The target was the bacterial CRISPR-associated endoribonuclease Cas2.

Target sequence: MFYVVSYDISDDRVRYRVAKVLKAYGVRVQKSVFECPDLTEKRFLKMKDRLEALIDFTTDSVRYYRQCRGCLAQCEVSGAGELPATTKFSVV

Starting nanobody, numbered sequentially along the chain: QVQLVETGGGLVQPGGSLRLSCTASGFLFLHYDMNWVRQAPGKGLEWLSLISSIRGKASYADSVKGRFTISRDNAKNTLYLQMNSLQPDDTAVYFCARNGEYVASGNLRDLDHWGQGTQVTVSS

Modelled complex:
């Protein structure tokens, strides 16, 4: 399953560690946004558990947007950037 | 149908203790972060505590840290709140609430299902 993961983390050191965990599951596409392709339910729950271990629930949040394949095929990008990894067309 | 039922409220003297329970049904309890929230008379909702689904990491509001302990028993689909050193300003209706499946936060707006609440009254 494809997930877009967005986070809002107050502490810089925690934010760095959150990004480091997310690099094992996906690609950073914006400052605080990762696209995580092909996650099984088991890998998603493991990723969620690792992130929840790092954050302070009183100040921080993480959101996971589950995306279907049809929806991904219709994604668009304005400006500098690339389409989601599961949408493999060359962009010139 | 998602249901959350709180029990264990009652009248207690200042300095006393109570243990609240919340029995969950109609969903995979293990998959959800769980919360306690309270509403004092004439006041708004106050988030108190969260416990994460898998490793059981607990977080607390400063107002209750050190006095309250959240725990969960995933085999019994039950959430607990141990409340110690209770004071009159802890008097409130206490709610069990579940996070939405796709969010990790302690924000009240991210709680998608709530119990009906149990009354706790701290009075001499």
């Amino acid at each position: 399953m494809f997930y877009v993961v967005s986070y809002d983390i107050s502490d810089d050191r925690v934010r760095y560690r959150v990004a480091k965990v997310l690099k094992a599951y996906g690609v950073r596409v914006q400052k605080s946004v990762f696209e995580c392709p092909d996650l099984t339910e088991k890998r998603f729950l493991k990723m969620k558990d690792r992130l929840e271990a790092l954050i302070d629930f009183t100040t921080d949040s993480v959101r996971y947007y589950r995306q279907c394949r049809g929806c991904l095929a219709q994604c668009e990008v304005s400006g500098a950037g690339e389409l989601p990894a599961t949408t493999k067309f060359s962009v010139v | 149908q998602v249901q959350l039922v709180e029990t264990g409220g009652g009248l207690v003297q200042p300095g006393g203790s109570l243990r609240l329970s919340c029995t969950a049904s109609g969903f995979l309890f293990l998959h959800y972060d769980m919360n306690w929230v309270r509403q004092a008379p004439g006041k708004g909702l106050e988030w108190l505590s969260l416990i994460s689904s898998i490793r059981g990491k607990a977080s607390y509001a400063d107002s209750v840290k050190g006095r309250f302990t959240i725990s969960r028993d995933n085999a019994k689909n039950t959430l607990y709140l141990q409340m110690n050193s209770l004071q009159p300003d802890d008097t409130a209706v206490y709610f069990c609430a579940r996070n939405g499946e796709y969010v990790a936060s302690g924000n009240l707006r991210d709680l998608d299902h709530w119990g009906q609440g149990t009354q706790v009254t701290v009075s001499s």

All structures and binding outcomes here were computed, and none was measured.

Trial 1 made D33→R/K57→F in the starting nanobody, the first reference. D33 in CDR1 sat near the like-charged target E52, while K57 in CDR2 hydrogen-bonded to the target backbone at E52, A53 and I55. The pair was a large predicted loss for binding. No reliable pose emerged, but phenylalanine's inability to donate those hydrogen bonds may have contributed.

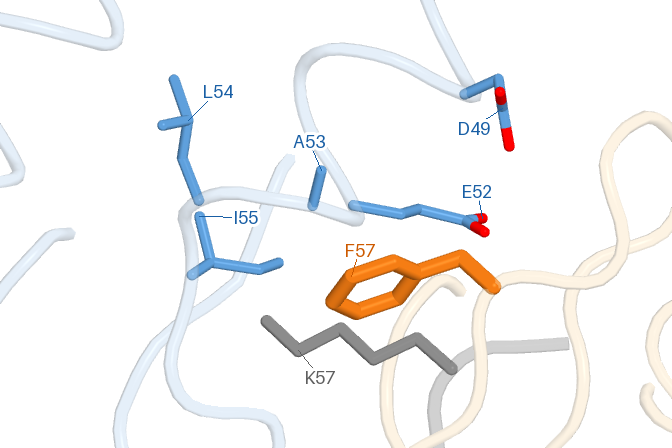
K57→F near target E52, A53 and I55, with the old side chain gray, the new one orange and target residues blue. In every panel, a dashed line is a polar contact in that particular model; the text follows the consensus of the predictions, so the two can differ.

Trial 2 tested H31→F/Y102→F. H31 in CDR1 grazed target E41, L45 and K48. Y102 in CDR3 lay against target Y3, F44 and Y64, hydrogen-bonding to R66 and, backbone to backbone, to Y64. With these swapped in, the nanobody ended up a weaker predicted binder. Its placement was too uncertain to blame either mutation.

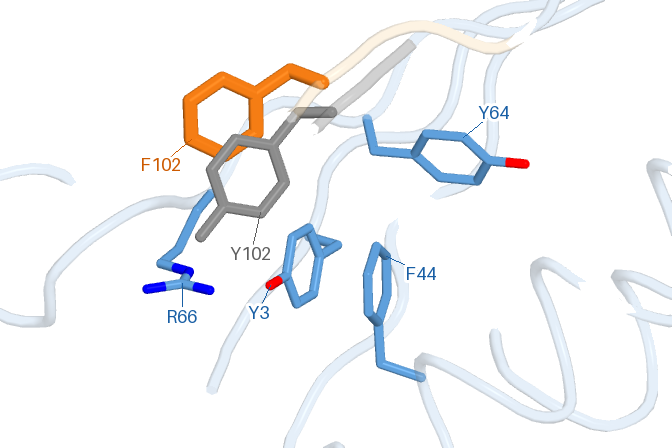
Y102→F beside target Y3, F44, Y64 and R66.

Trial 3 made E101→L in CDR3, where the glutamate's backbone hydrogen-bonded to target K48. When it was modeled, the complex was greatly stabilized, and this variant became the reference. Leucine kept the same bond, so its contacts did not explain the gain. An uncharged, hydrophobic side chain may simply have suited the neighborhood of target F44 and L45 better.

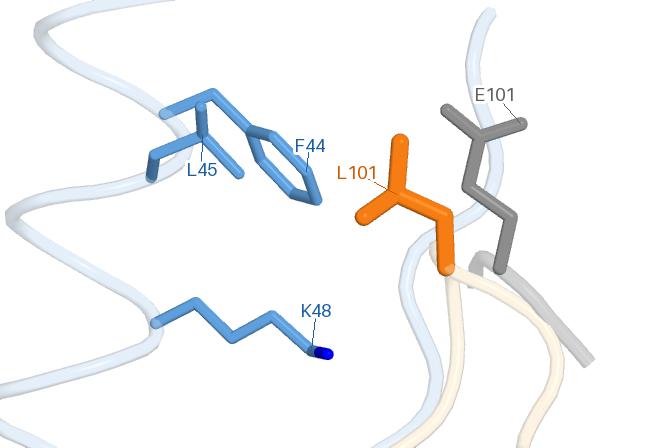
E101→L beside target F44, L45 and K48.

Trial 4 combined Y102→F/A104→T in CDR3. Y102 rested on target Y3, F44, Y64 and R66, while A104 touched target E52 and paired backbones with V62. The result was a large computed loss for binding. F102 kept its packing but lacked the R66 hydrogen bond. T104 hydrogen-bonded to target E52 and Y64 and pressed against I55 and F57, so these added contacts may have come at the cost of crowding.

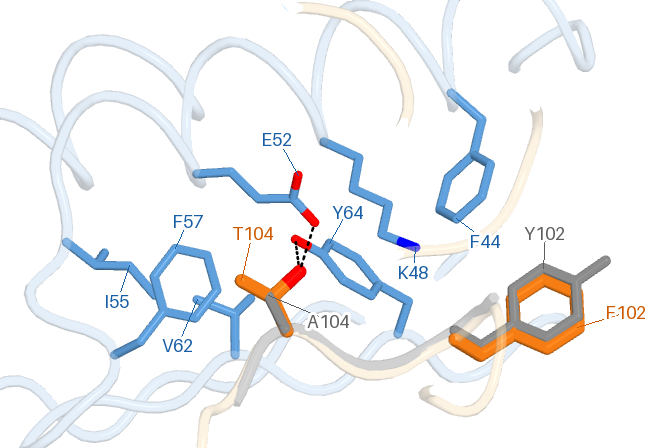
Y102→F/A104→T among target F44, E52, I55, F57, V62 and Y64.

Trial 5 introduced S52→P/Y102→R. S52 in CDR2 only brushed target E52, and Y102 covered the target's aromatic patch beside R66. The swap left a much weaker predicted binder with no dependable pose. Proline might have distorted CDR2, or arginine might have been repelled by target R66.

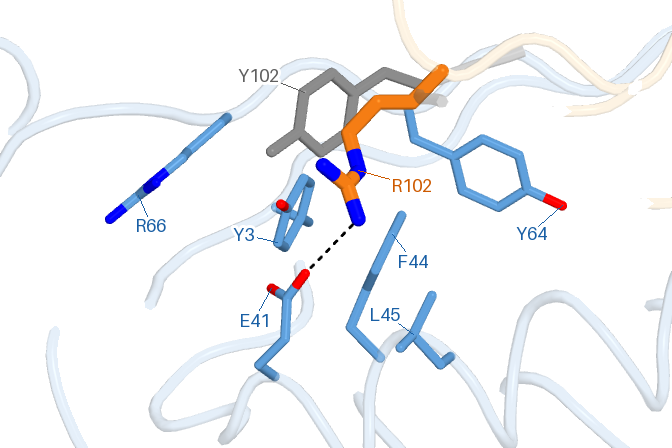
Y102→R near target Y3, F44, Y64 and R66.

Trial 6 tested H31→F/G106→A. H31 now leaned on target L45, and G106 in CDR3 shared a backbone hydrogen bond with target F57. The modeled complex was stabilized, and both mutations joined the reference. F31 stayed on L45, A106 traded the hydrogen bond for packing against F57, and binder A104 also reached that ring. Binder L101 lost its bond to target K48. Better hydrophobic packing plausibly outweighed the lost bonds, though the trial did not separate the two mutations.

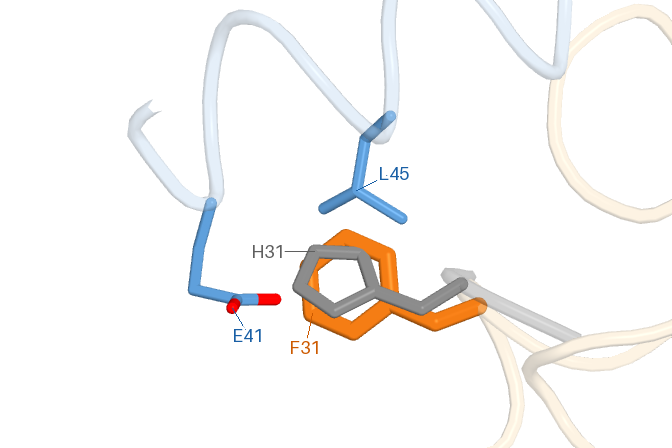
H31→F beside target E41 and L45.

Trial 7 made Y102→W/V103→W, replacing the tyrosine on the target's aromatic patch and its CDR3 neighbor, which lay against target R63. This was a large predicted loss for binding. No trustworthy pose was found, and two adjacent tryptophans may have been too bulky for a loop lying so close to the target strand.

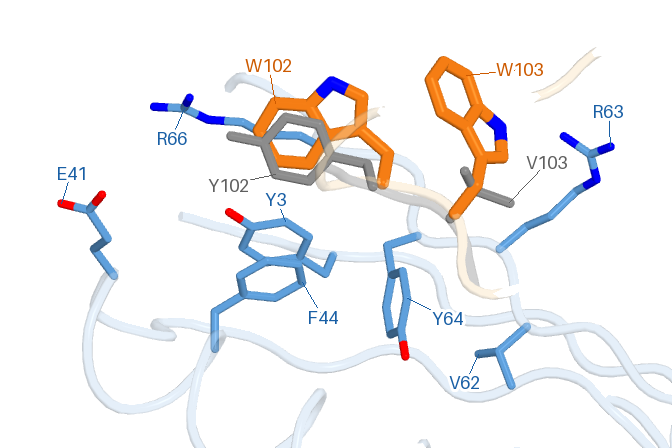
Y102→W/V103→W near target Y3, F44, R63, Y64 and R66.

Trial 8 paired Y102→D/A104→L. Y102 held its usual contacts, and A104 sat against target E52 and F57. With both swapped in, the nanobody was predicted to bind far more weakly and could not be placed reliably. Aspartate would have put a charge on a largely aromatic surface, and leucine, like threonine earlier, may have overfilled the space at 104.

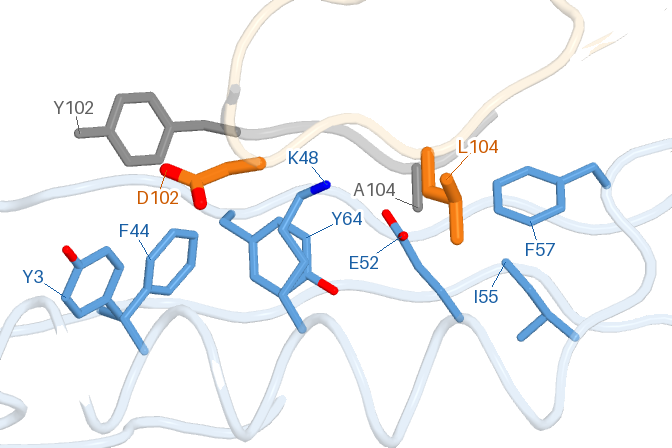
Y102→D/A104→L laid onto the earlier design's pose, with target F44, E52, F57 and Y64.

Trial 9 changed CDR1 with F31→M/D33→H. F31 touched target L45, and D33, though close to target E52, formed a salt bridge with K48. When the pair was modeled, the complex was strongly destabilized. M31 still met L45, while H33 hydrogen-bonded to E52 and contacted target F57. Binder A106 gained a backbone bond to F57, but the salt bridge disappeared, as did two of binder K57's hydrogen bonds and the bond from Y102 to target R66. Those polar losses probably outweighed the additions.

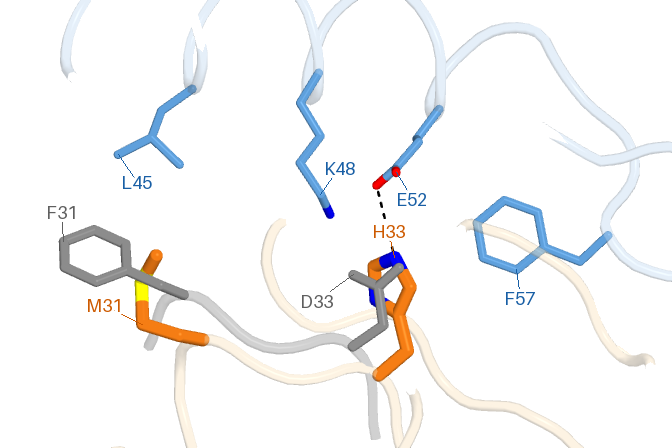
F31→M/D33→H beside target L45, K48, E52 and F57.

Trial 10 tested I54→V/A106→G. I54 in CDR2 skimmed target D49, and A106 rested on target F57. The combination was a large computed loss for binding. V54 remained marginal, and G106 recovered its backbone hydrogen bond, but neither it nor A104 packed against F57 any longer. That lost packing seemed the likelier cause, although valine's share was not isolated.

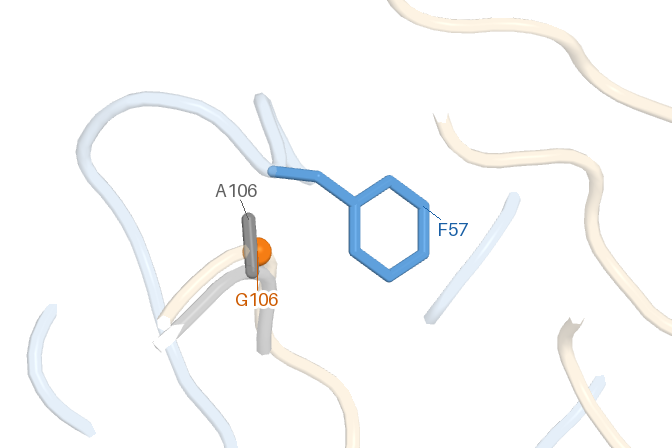
A106→G beside target F57.

Trial 11 made R55→G/D110→G. R55 in CDR2 formed a salt bridge with target D49 and touched A53, while D110 in CDR3 bridged to target R63. The nanobody ended up a much weaker predicted binder, without a credible pose. Glycines could supply neither salt bridge and may also have loosened the loops.

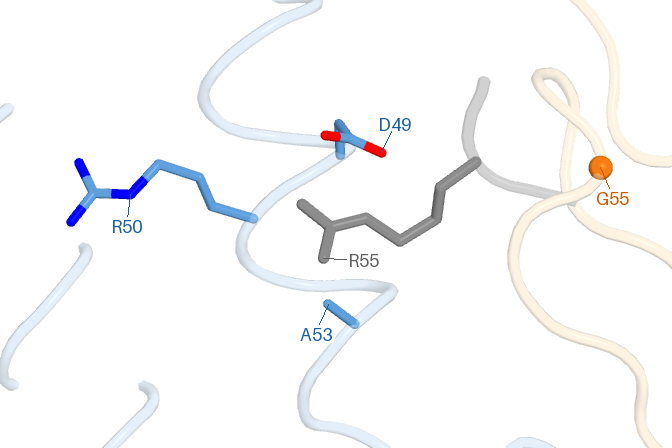
R55→G laid onto the earlier design's pose, with target D49, R50 and A53.

Trial 12 introduced L28→T/S53→G. L28 in CDR1 had no consistent contact with Cas2, and S53 in CDR2 just reached target E52. In the model the complex was stabilized, and the reference took on both mutations. Neither new residue touched the target steadily, but the backbones of binder L101 and V103 gained hydrogen bonds to target K48. The benefit was presumably indirect, perhaps through how the loops settled.

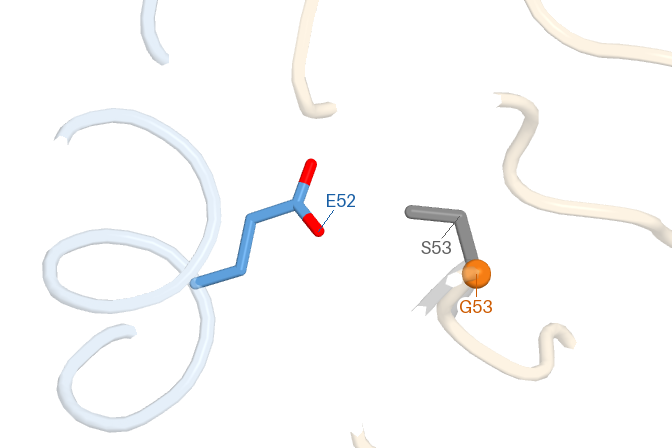
S53→G near target E52.

Trial 13 tested Y102→L alone, at the position contacting target Y3, F44, Y64 and R66. It was predicted to be about binding-neutral, and the reference kept tyrosine. Leucine retained the Y64 backbone bond and the packing on F44, Y64 and R66, giving up the Y3 contact and the R66 hydrogen bond. At target F57, binder A106 gained a backbone bond and A104 lost contact. Apparently neither the ring nor the hydroxyl at 102 was essential when a hydrophobic replacement fitted.

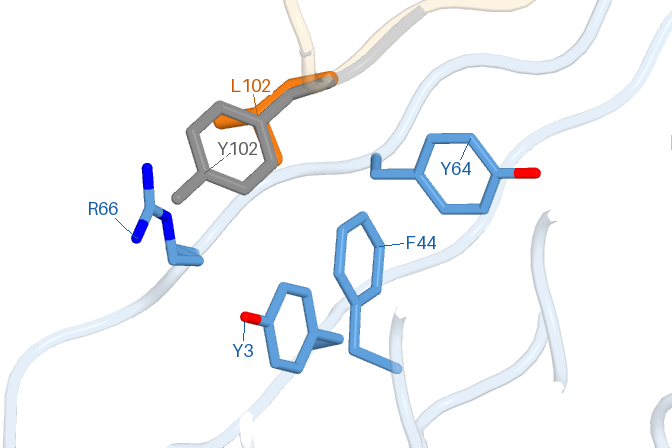
Y102→L beside target Y3, F44, Y64 and R66.

Trial 14 made G100→A/L101→P in CDR3. G100 had no lasting target contact, and L101's backbone bonded to target K48. Swapping these in gave a far weaker predicted binder. A100 made no steady contact, and P101 only grazed target K48 and Y64. The bonds from 101 and 103 to K48 vanished and Y102 left target R66, although A106 gained a backbone bond to target F57. The more constrained residues probably reshaped the loop.

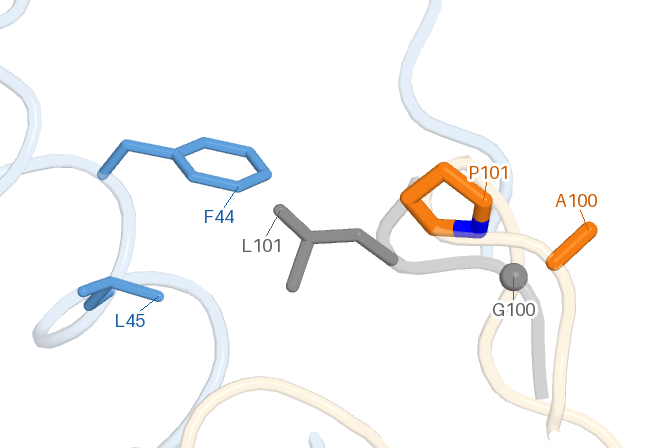
G100→A/L101→P near target F44 and L45.

Trial 15 combined Y102→I/S105→I. Y102 sat on the target's aromatic patch, and S105 in CDR3 lay against target S61. When they were modeled, the complex was greatly destabilized, and no pose was reliable enough to show why. Isoleucine's branching near the backbone may have fitted poorly at either site.

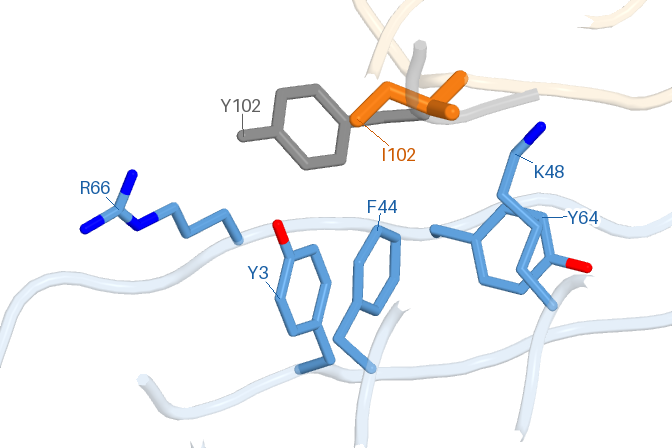
Y102→I near target Y3, F44, K48, Y64 and R66.

Trial 16 made R55→K, where arginine lay across target D49 and A53 and formed a salt bridge with D49. This was a predicted loss for binding. Lysine kept the bridge and the D49 packing but missed A53. Binder K57 also lost its packing on A53, and A104 its packing on target F57, suggesting that arginine's shape mattered as well as its charge.

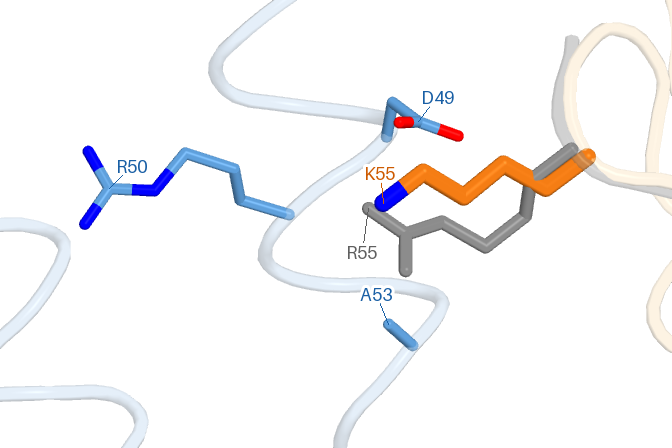
R55→K beside target D49, R50 and A53.

The best design was the reference from trial 12, carrying L28→T/H31→F/S53→G/E101→L/G106→A. It had a confidently modeled interface and was predicted to bind far better than the start.

Final sequence: QVQLVETGGGLVQPGGSLRLSCTASGFTFLFYDMNWVRQAPGKGLEWLSLISGIRGKASYADSVKGRFTISRDNAKNTLYLQMNSLQPDDTAVYFCARNGLYVASANLRDLDHWGQGTQVTVSS

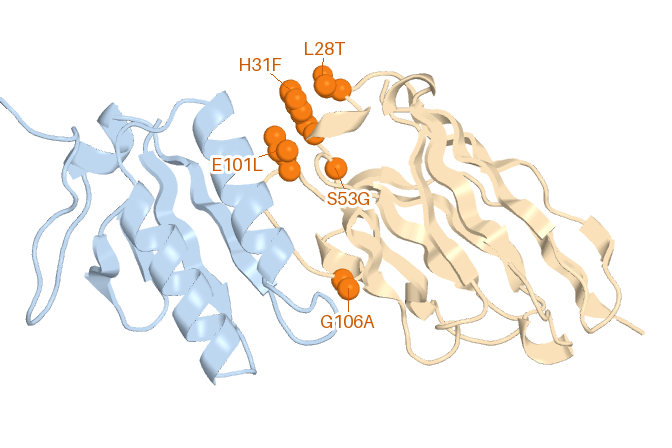
The final complex, with Cas2 pale blue, the nanobody pale orange and side chains that differ from the start as orange spheres.

Overall, the predictions favored a largely hydrophobic CDR3 lying along target S61 to Y64, with backbone hydrogen bonds to V62, Y64 and K48. In the binder, that meant leucine over glutamate at 101, tyrosine or leucine at 102, modest side chains at 103 and 105, and alanines at 104 and 106 against target F57. Binder L50 and S59 also met F57, while F31 covered target L45 and framework W47 touched target T58. Around this core, the favored design paired binder D33, R55 and D110 with target K48, D49 and R63 respectively, and binder K57 bonded to the target backbone. The predictions disfavored lysine at 55 and, on the evidence of paired mutations only, removing those charged residues, putting a charge at 102, adding bulk at 103 to 105 or stiffening the loop at 100 and 101.